# Editing a minibinder against a DUF4102 domain-containing protein

The target is a DUF4102 domain-containing protein from Gammaproteobacteria.

Target sequence: MSGTYTLKADPLKHRDEDTGYRIGWKYKYKFERGALDGEMTYGEARKKAAELQAKEPEKVFFPEIIRE

Starting minibinder: SNILKKDLAYYYDFIEEMASLRNDFRDILRHKKAKGASLKELEDVGKEAISAMEKALKRYLAKVSPSSHSAFTRIRNMFVSQIPIIYRKILAEQ

Here is the predicted structure of the unmutated complex.
Amino acid sequence: MSGTYTLKADPLKHRDEDTGYRIGWKYKYKFERGALDGEMTYGEARKKAAELQAKEPEKVFFPEIIRE
Amino acid sequence: SNILKKDLAYYYDFIEEMASLRNDFRDILRHKKAKGASLKELEDVGKEAISAMEKALKRYLAKVSPSSHSAFTRIRNMFVSQIPIIYRKILAEQ
């Protein structure tokens, strides 16, 4: 194991109440990605991403932190 | 090559995005091979993956301090170097 960047146990782990998230998406079998409008908590984004996943099986949806 | 403390969160995000692109490359390549894609089509998946990695690097370099740029570039180079290795491994699978 080389360096801390390969560890997944990041001390900045997401909690459901953390704010500043949006829904990111990408296609499963193409190199195209984007994000949906709106800012929400991690928990809201996680739940909404799961709902969207059921409706659009050709994409993957996930919580994405908005950095700025 | 140093990374400023204020850029560390971006650095870990970048590593995760690069790993995601590498994993996407593997998945897409396997999928297209299973569907009978030509060798040209499969090679193009590799070119698209590298292009996506380079686009990601440009996005992060626009957000981080210039003194951190070489660390991000080294990460991109490390993941780009994996693409032909993964390509050869997947093409050799039965």

All structures and changes in binding described here are computed predictions, not measurements.

## Step 1: A9P, Y10D, H31N and A49G

Together, A9P, Y10D, H31N and A49G are predicted to impair binding, so the starting design remains the parent. In the parent's first helix, Tyr10 rests against target Arg67, Ala9 grazes that arginine, and His31 meets target Tyr29. Ala49, in the second helix, lies against target Phe31. The variant cannot be placed reliably. Proline may disturb the helix and the smaller side chains may give up packing, but no single edit can be blamed.

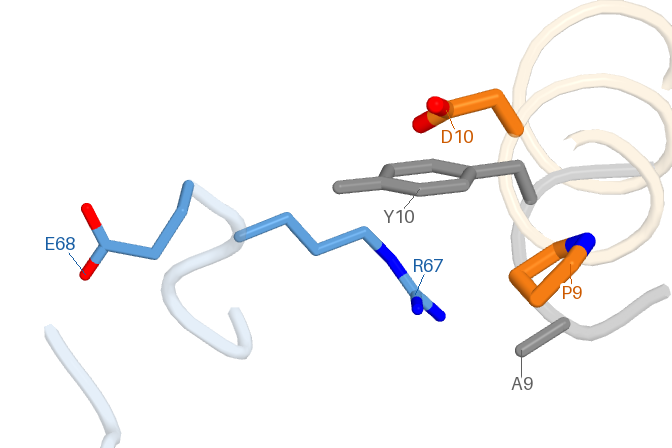
Y10D and A9P near target Arg67 and Glu68, with old side chains in gray, new ones in orange and target residues in blue. Throughout, dashed lines are the polar contacts of just the one model drawn; the description keeps to bonds found in a majority of the models.

## Step 2: S20D

S20D is predicted to leave binding about the same and is not kept. Binder Ser20, in the first helix, hydrogen-bonds to target Lys26, whereas Asp20 only brushes target Arg33. Binder Glu17, already salt-bridged to that arginine, now packs against it too. The added negative charge finds no salt bridge of its own.

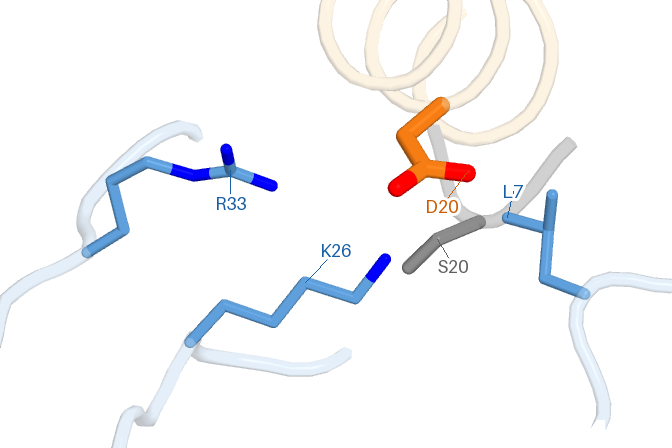
S20D with target Leu7, Lys26 and Arg33.

## Step 3: Y11A, Y12L, E17W and A49V

The calculation disfavors the combination of Y11A, Y12L, E17W and A49V, and the parent stays. The parent's Tyr11 has no lasting target contact, but Tyr12 leans on target Tyr5, Glu17 pairs with target Arg33, and Ala49 meets target Phe31. The variant has no dependable pose, so a lost salt bridge and crowding by Val49 are only possible causes.

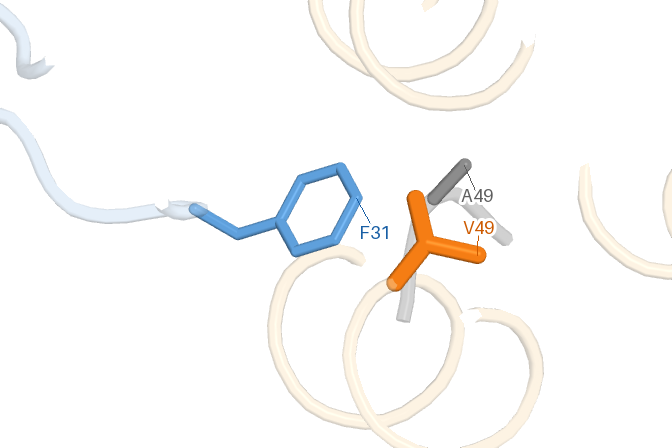
A49V beside target Phe31.

## Step 4: E17L, S20D, D24T and E48Q

With E17L, S20D, D24T and E48Q, the design is predicted to bind much more tightly and becomes the parent. Binder Leu17 packs against target Arg33 where glutamate formed a salt bridge. Binder Asp20 now lies against target Lys26 and forms salt bridges with it and Arg33. Binder position 24 gives up its packing and charge pairing with Lys26 and, as threonine, contacts target Phe31. In the second helix, Gln48 meets that ring as Glu48 did. Binder Val45 also joins the ring, while Leu21 leaves it.

Since S20D alone makes little difference, the gain needs at least some of the other edits. Plausibly, removing the neighboring acids frees both basic target residues for Asp20, while neutral side chains make better surroundings for Phe31.

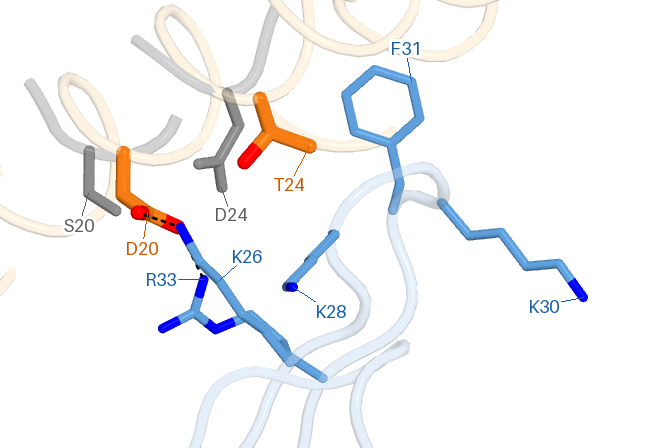
D24T and S20D with target Lys26, Lys28, Lys30, Phe31 and Arg33.

## Step 5: A9E, Y10F, D13L and L17Y

The set A9E, Y10F, D13L and L17Y is computed to be strongly unfavorable and is dropped. The parent's Tyr10 packs against target Arg67 and hydrogen-bonds to the backbone of target Glu68. Phe10, lacking the hydroxyl, holds neither contact. Binder Leu13 still touches Arg67 but loses aspartate's salt bridge, while Tyr17 meets target Arg33 as leucine does. Binder Glu9 gains a salt bridge to Arg67, apparently too little to offset the other changes.

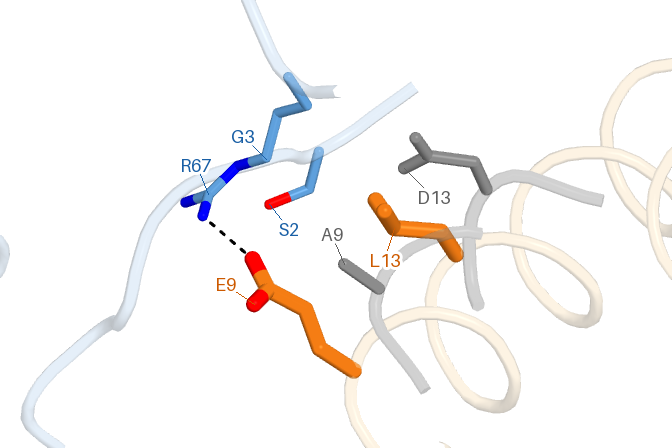
A9E and D13L with target Ser2, Gly3 and Arg67.

## Step 6: A49G

A49G is predicted to be harmless but brings no gain, so the parent keeps alanine. Removing the methyl group from this second-helix position leaves only a glancing contact with target Phe31, which suggests that the methyl contributes little.

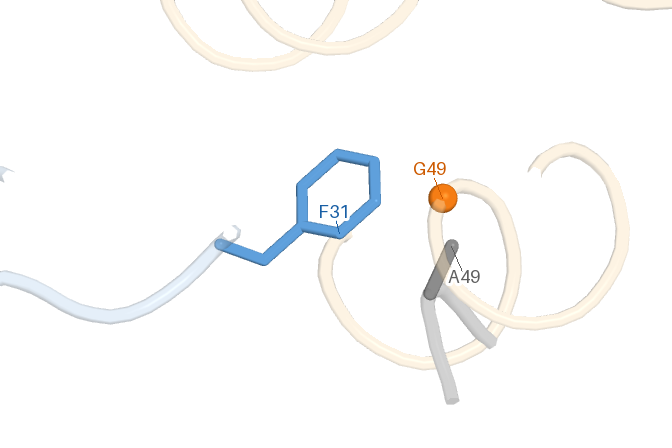
A49G next to target Phe31.

## Step 7: S81Q

S81Q is computed to be neutral and is not carried forward. The position lies in the binder's third helix, where neither serine nor glutamine steadily reaches the target. Elsewhere, binder Asp13 loses its packing against target Arg67 at no evident cost.

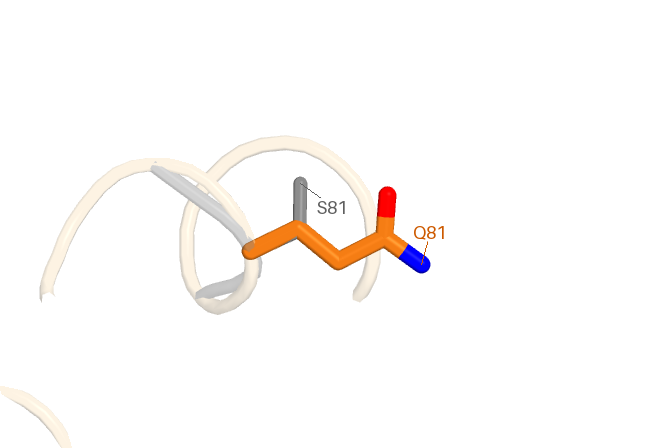
S81Q, with the old binder overlaid on the new pose and no target residue near enough to draw.

## Step 8: Q48I

The Q48I variant is predicted to bind more weakly, so Gln48 stays. Both side chains pack against target Phe31 from the second helix, and the contacts do not explain the loss. A more hydrophobic neighbor for an aromatic ring is not automatically an improvement.

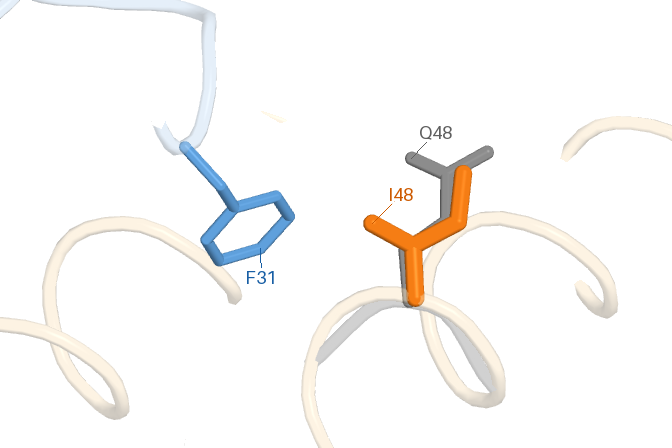
Q48I beside target Phe31, with the old binder overlaid on the new pose.

## Step 9: Y10F, D13L, D27I and I28V

Combining Y10F, D13L, D27I and I28V is predicted to be harmful, and the parent is unchanged. Binder Phe10 only skims target Arg67 and Glu68, without the backbone hydrogen bond, and Leu13 again forfeits the salt bridge to Arg67. Farther along the first helix, Ile27 touches target Tyr29 as Asp27 does. Binder Ile28 spans target Tyr29, Lys30 and Phe31, but the shorter valine reaches only Tyr29. Any of these losses could contribute.

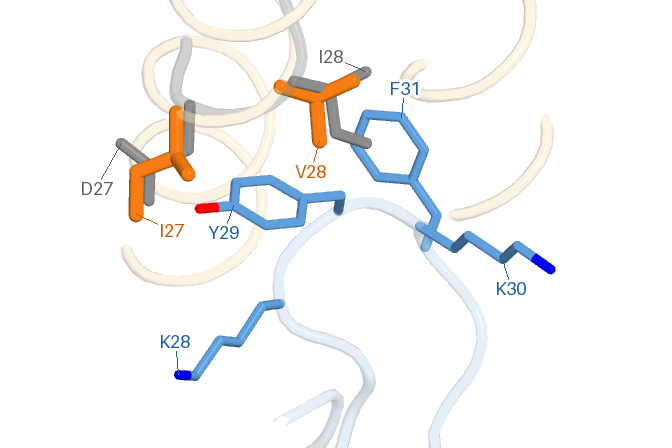
I28V and D27I with target Lys28, Tyr29, Lys30 and Phe31.

## Step 10: A9G, Y10L, L17E and S68Y

As a group, A9G, Y10L, L17E and S68Y are predicted to impair binding and are discarded. Binder Gly9 hardly reaches target Arg67, and Leu10 packs there but loses the hydrogen bond to target Glu68. Binder Tyr68, in the third helix, has no stable target contact, like the serine it replaces.

The restored Glu17 regains its salt bridge to target Arg33, while binder Asp20 loses both its bridge to Arg33 and its packing against target Lys26. Together with step 2, this suggests that the two acids compete for the arginine.

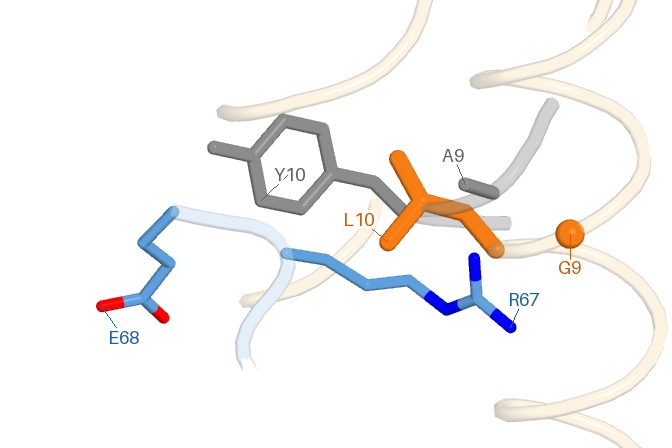
Y10L and A9G near target Arg67 and Glu68.

## Step 11: H31K

H31K is predicted to improve binding and enters the parent. This first-helix position rests against target Tyr29 before and after the edit. Lysine's flexible chain may fit the ring better, or its positive charge may suit the aromatic face, but the contacts alone do not show why it is favored.

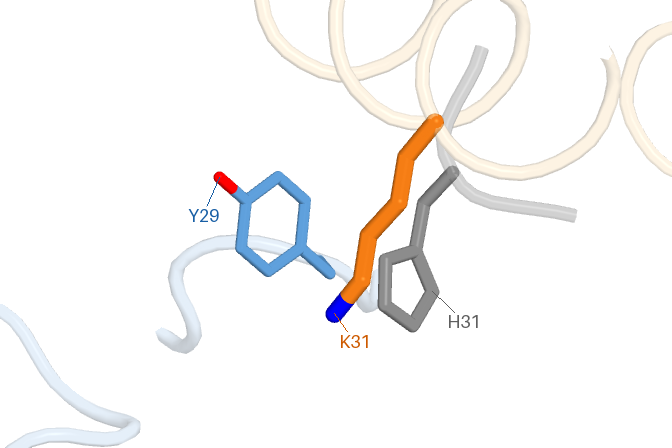
H31K beside target Tyr29.

## Step 12: A9S, Y10M, D20N and D27N

A design carrying A9S, Y10M, D20N and D27N is predicted to bind far more weakly and is set aside. No trustworthy pose emerges. In the parent, Ala9 and Tyr10 meet target Arg67, and Asp27 meets target Tyr29. Neutral Asn20 cannot reproduce the salt bridges to target Lys26 and Arg33, and Met10 is poorly suited to hydrogen-bonding with target Glu68. Both are plausible causes, though neither is isolated.

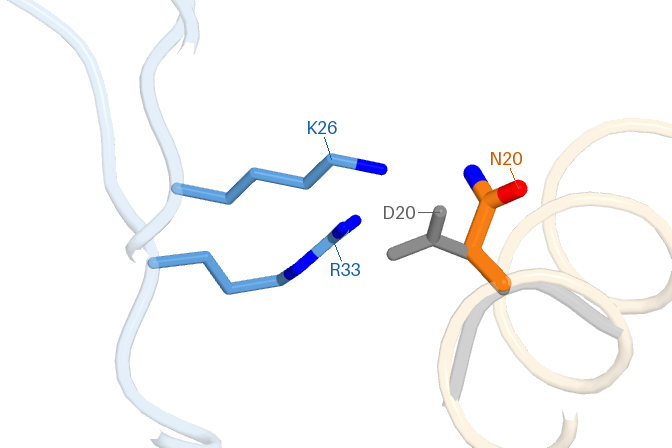
D20N with target Lys26 and Arg33, the variant overlaid on the parent's pose.

## Step 13: A9K, D13T, L17I and A49R

The calculation strongly disfavors A9K, D13T, L17I and A49R together, so the parent stands. The variant's placement is uncertain. Near target Arg67, the binder gains a like charge in Lys9 and loses the acid that forms the salt bridge. Ile17 changes the shape offered to target Arg33, and Arg49 may be too bulky for alanine's place beside target Phe31.

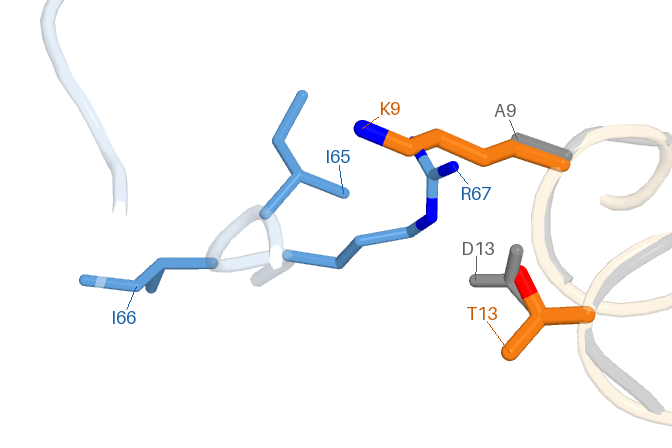
D13T and A9K with target Ile65, Ile66 and Arg67, the variant overlaid on the parent's pose.

## Step 14: Y10R, D27M, A49G and S81A

Y10R, D27M, A49G and S81A are jointly predicted to be helpful, and all pass into the parent. Binder Arg10 keeps the hydrogen bond to the backbone of target Glu68, though tyrosine's packing against target Arg67 is gone. Binder Met27 retains target Tyr29 and also reaches target Lys28, and binder Leu21 gains a contact with target Arg33. Gly49 only grazes target Phe31, and position 81 still has no steady contact.

A49G alone is neutral in step 6, so the first-helix edits are the likelier source of the gain, perhaps through methionine's longer nonpolar reach. Their shares cannot be separated.

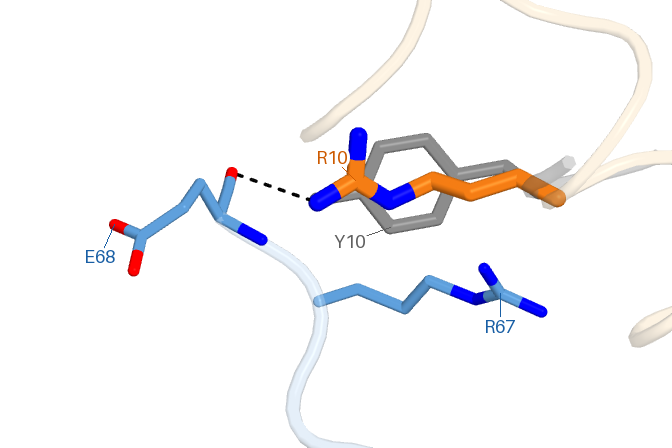
Y10R near target Arg67 and Glu68.

## Step 15: D20P

D20P is computed to be highly unfavorable, and Asp20 is retained. Proline removes the charge that pairs with target Lys26 and Arg33, and it may also kink the first helix. With no reliable model of the complex, these effects cannot be told apart.

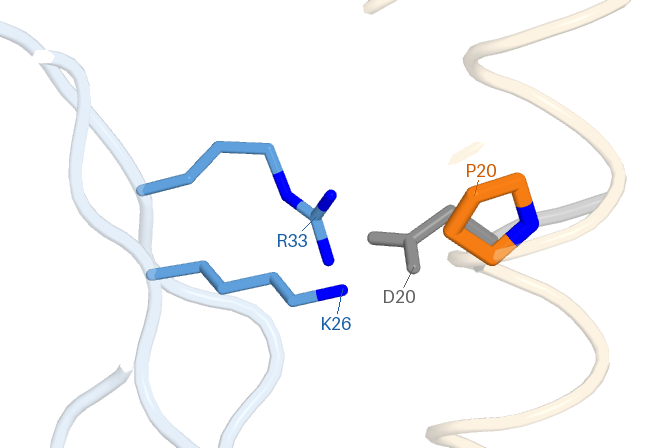
D20P with target Lys26 and Arg33, the variant overlaid on the parent's pose.

## Step 16: R10H, I28M, Q48L and G49K

Introducing R10H, I28M, Q48L and G49K is predicted to impair binding severely, and none is kept. The calculation settles on no convincing pose. Binder His10 may fall short of the target Glu68 backbone, and Met28 may fit target Tyr29, Lys30 and Phe31 less well than isoleucine. Beside Phe31, Leu48 recalls the disfavored Q48I, and Lys49 may crowd the ring.

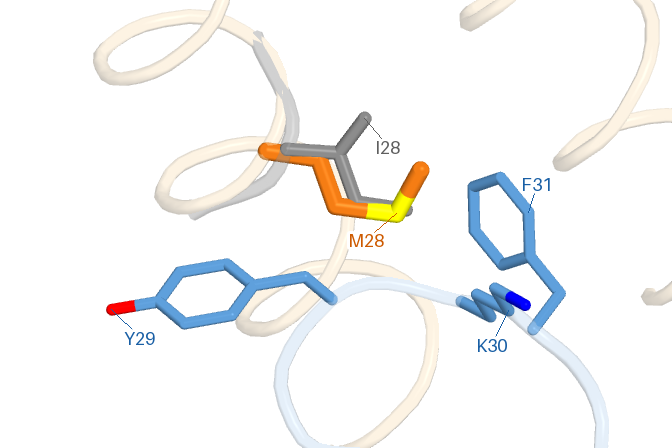
I28M with target Tyr29, Lys30 and Phe31, the variant overlaid on the parent's pose.

## The resulting design

The best design comes from step 14 and is predicted to bind much more tightly than the start, with a confidently modelled interface. It carries Y10R, E17L, S20D, D24T, D27M, H31K, E48Q, A49G and S81A.

Final sequence: SNILKKDLARYYDFIELMADLRNTFRMILRKKKAKGASLKELEDVGKQGISAMEKALKRYLAKVSPSSHSAFTRIRNMFVAQIPIIYRKILAEQ

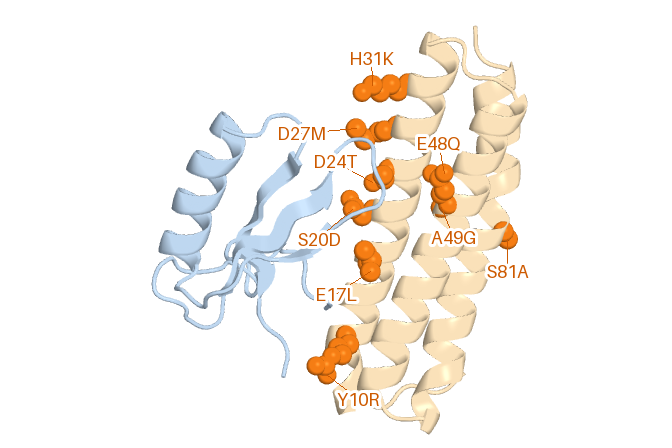
The whole final complex, with the target in pale blue, the binder in pale orange and side chains that differ from the start as orange spheres.

## What this target wants from a binder

Opposite the target's strand residues Lys26 and Arg33, the predictions favor an acid at binder position 20 with uncharged neighbors: Leu17, Leu21 and Thr24.

Along the target loop from Lys28 to Phe31, they favor close packing. Binder Met27, Ile28 and Lys31 cover target Tyr29, with H31K the only edit favored on its own. Binder Thr24, Phe25, Ile28, Val45, Gln48 and Ala52 surround target Phe31, and position 49 accepts alanine or glycine.

At target Arg67 and Glu68, the favored designs keep binder Asp13 for a salt bridge and a long hydrogen-bond donor, tyrosine or arginine, at position 10.

Single edits argue against proline at binder position 20 and isoleucine at 48. Grouped edits suggest, less firmly, avoiding a competing acid at 17, loss of the acid at 13 or 20, replacement of Ile28, and larger side chains at 49.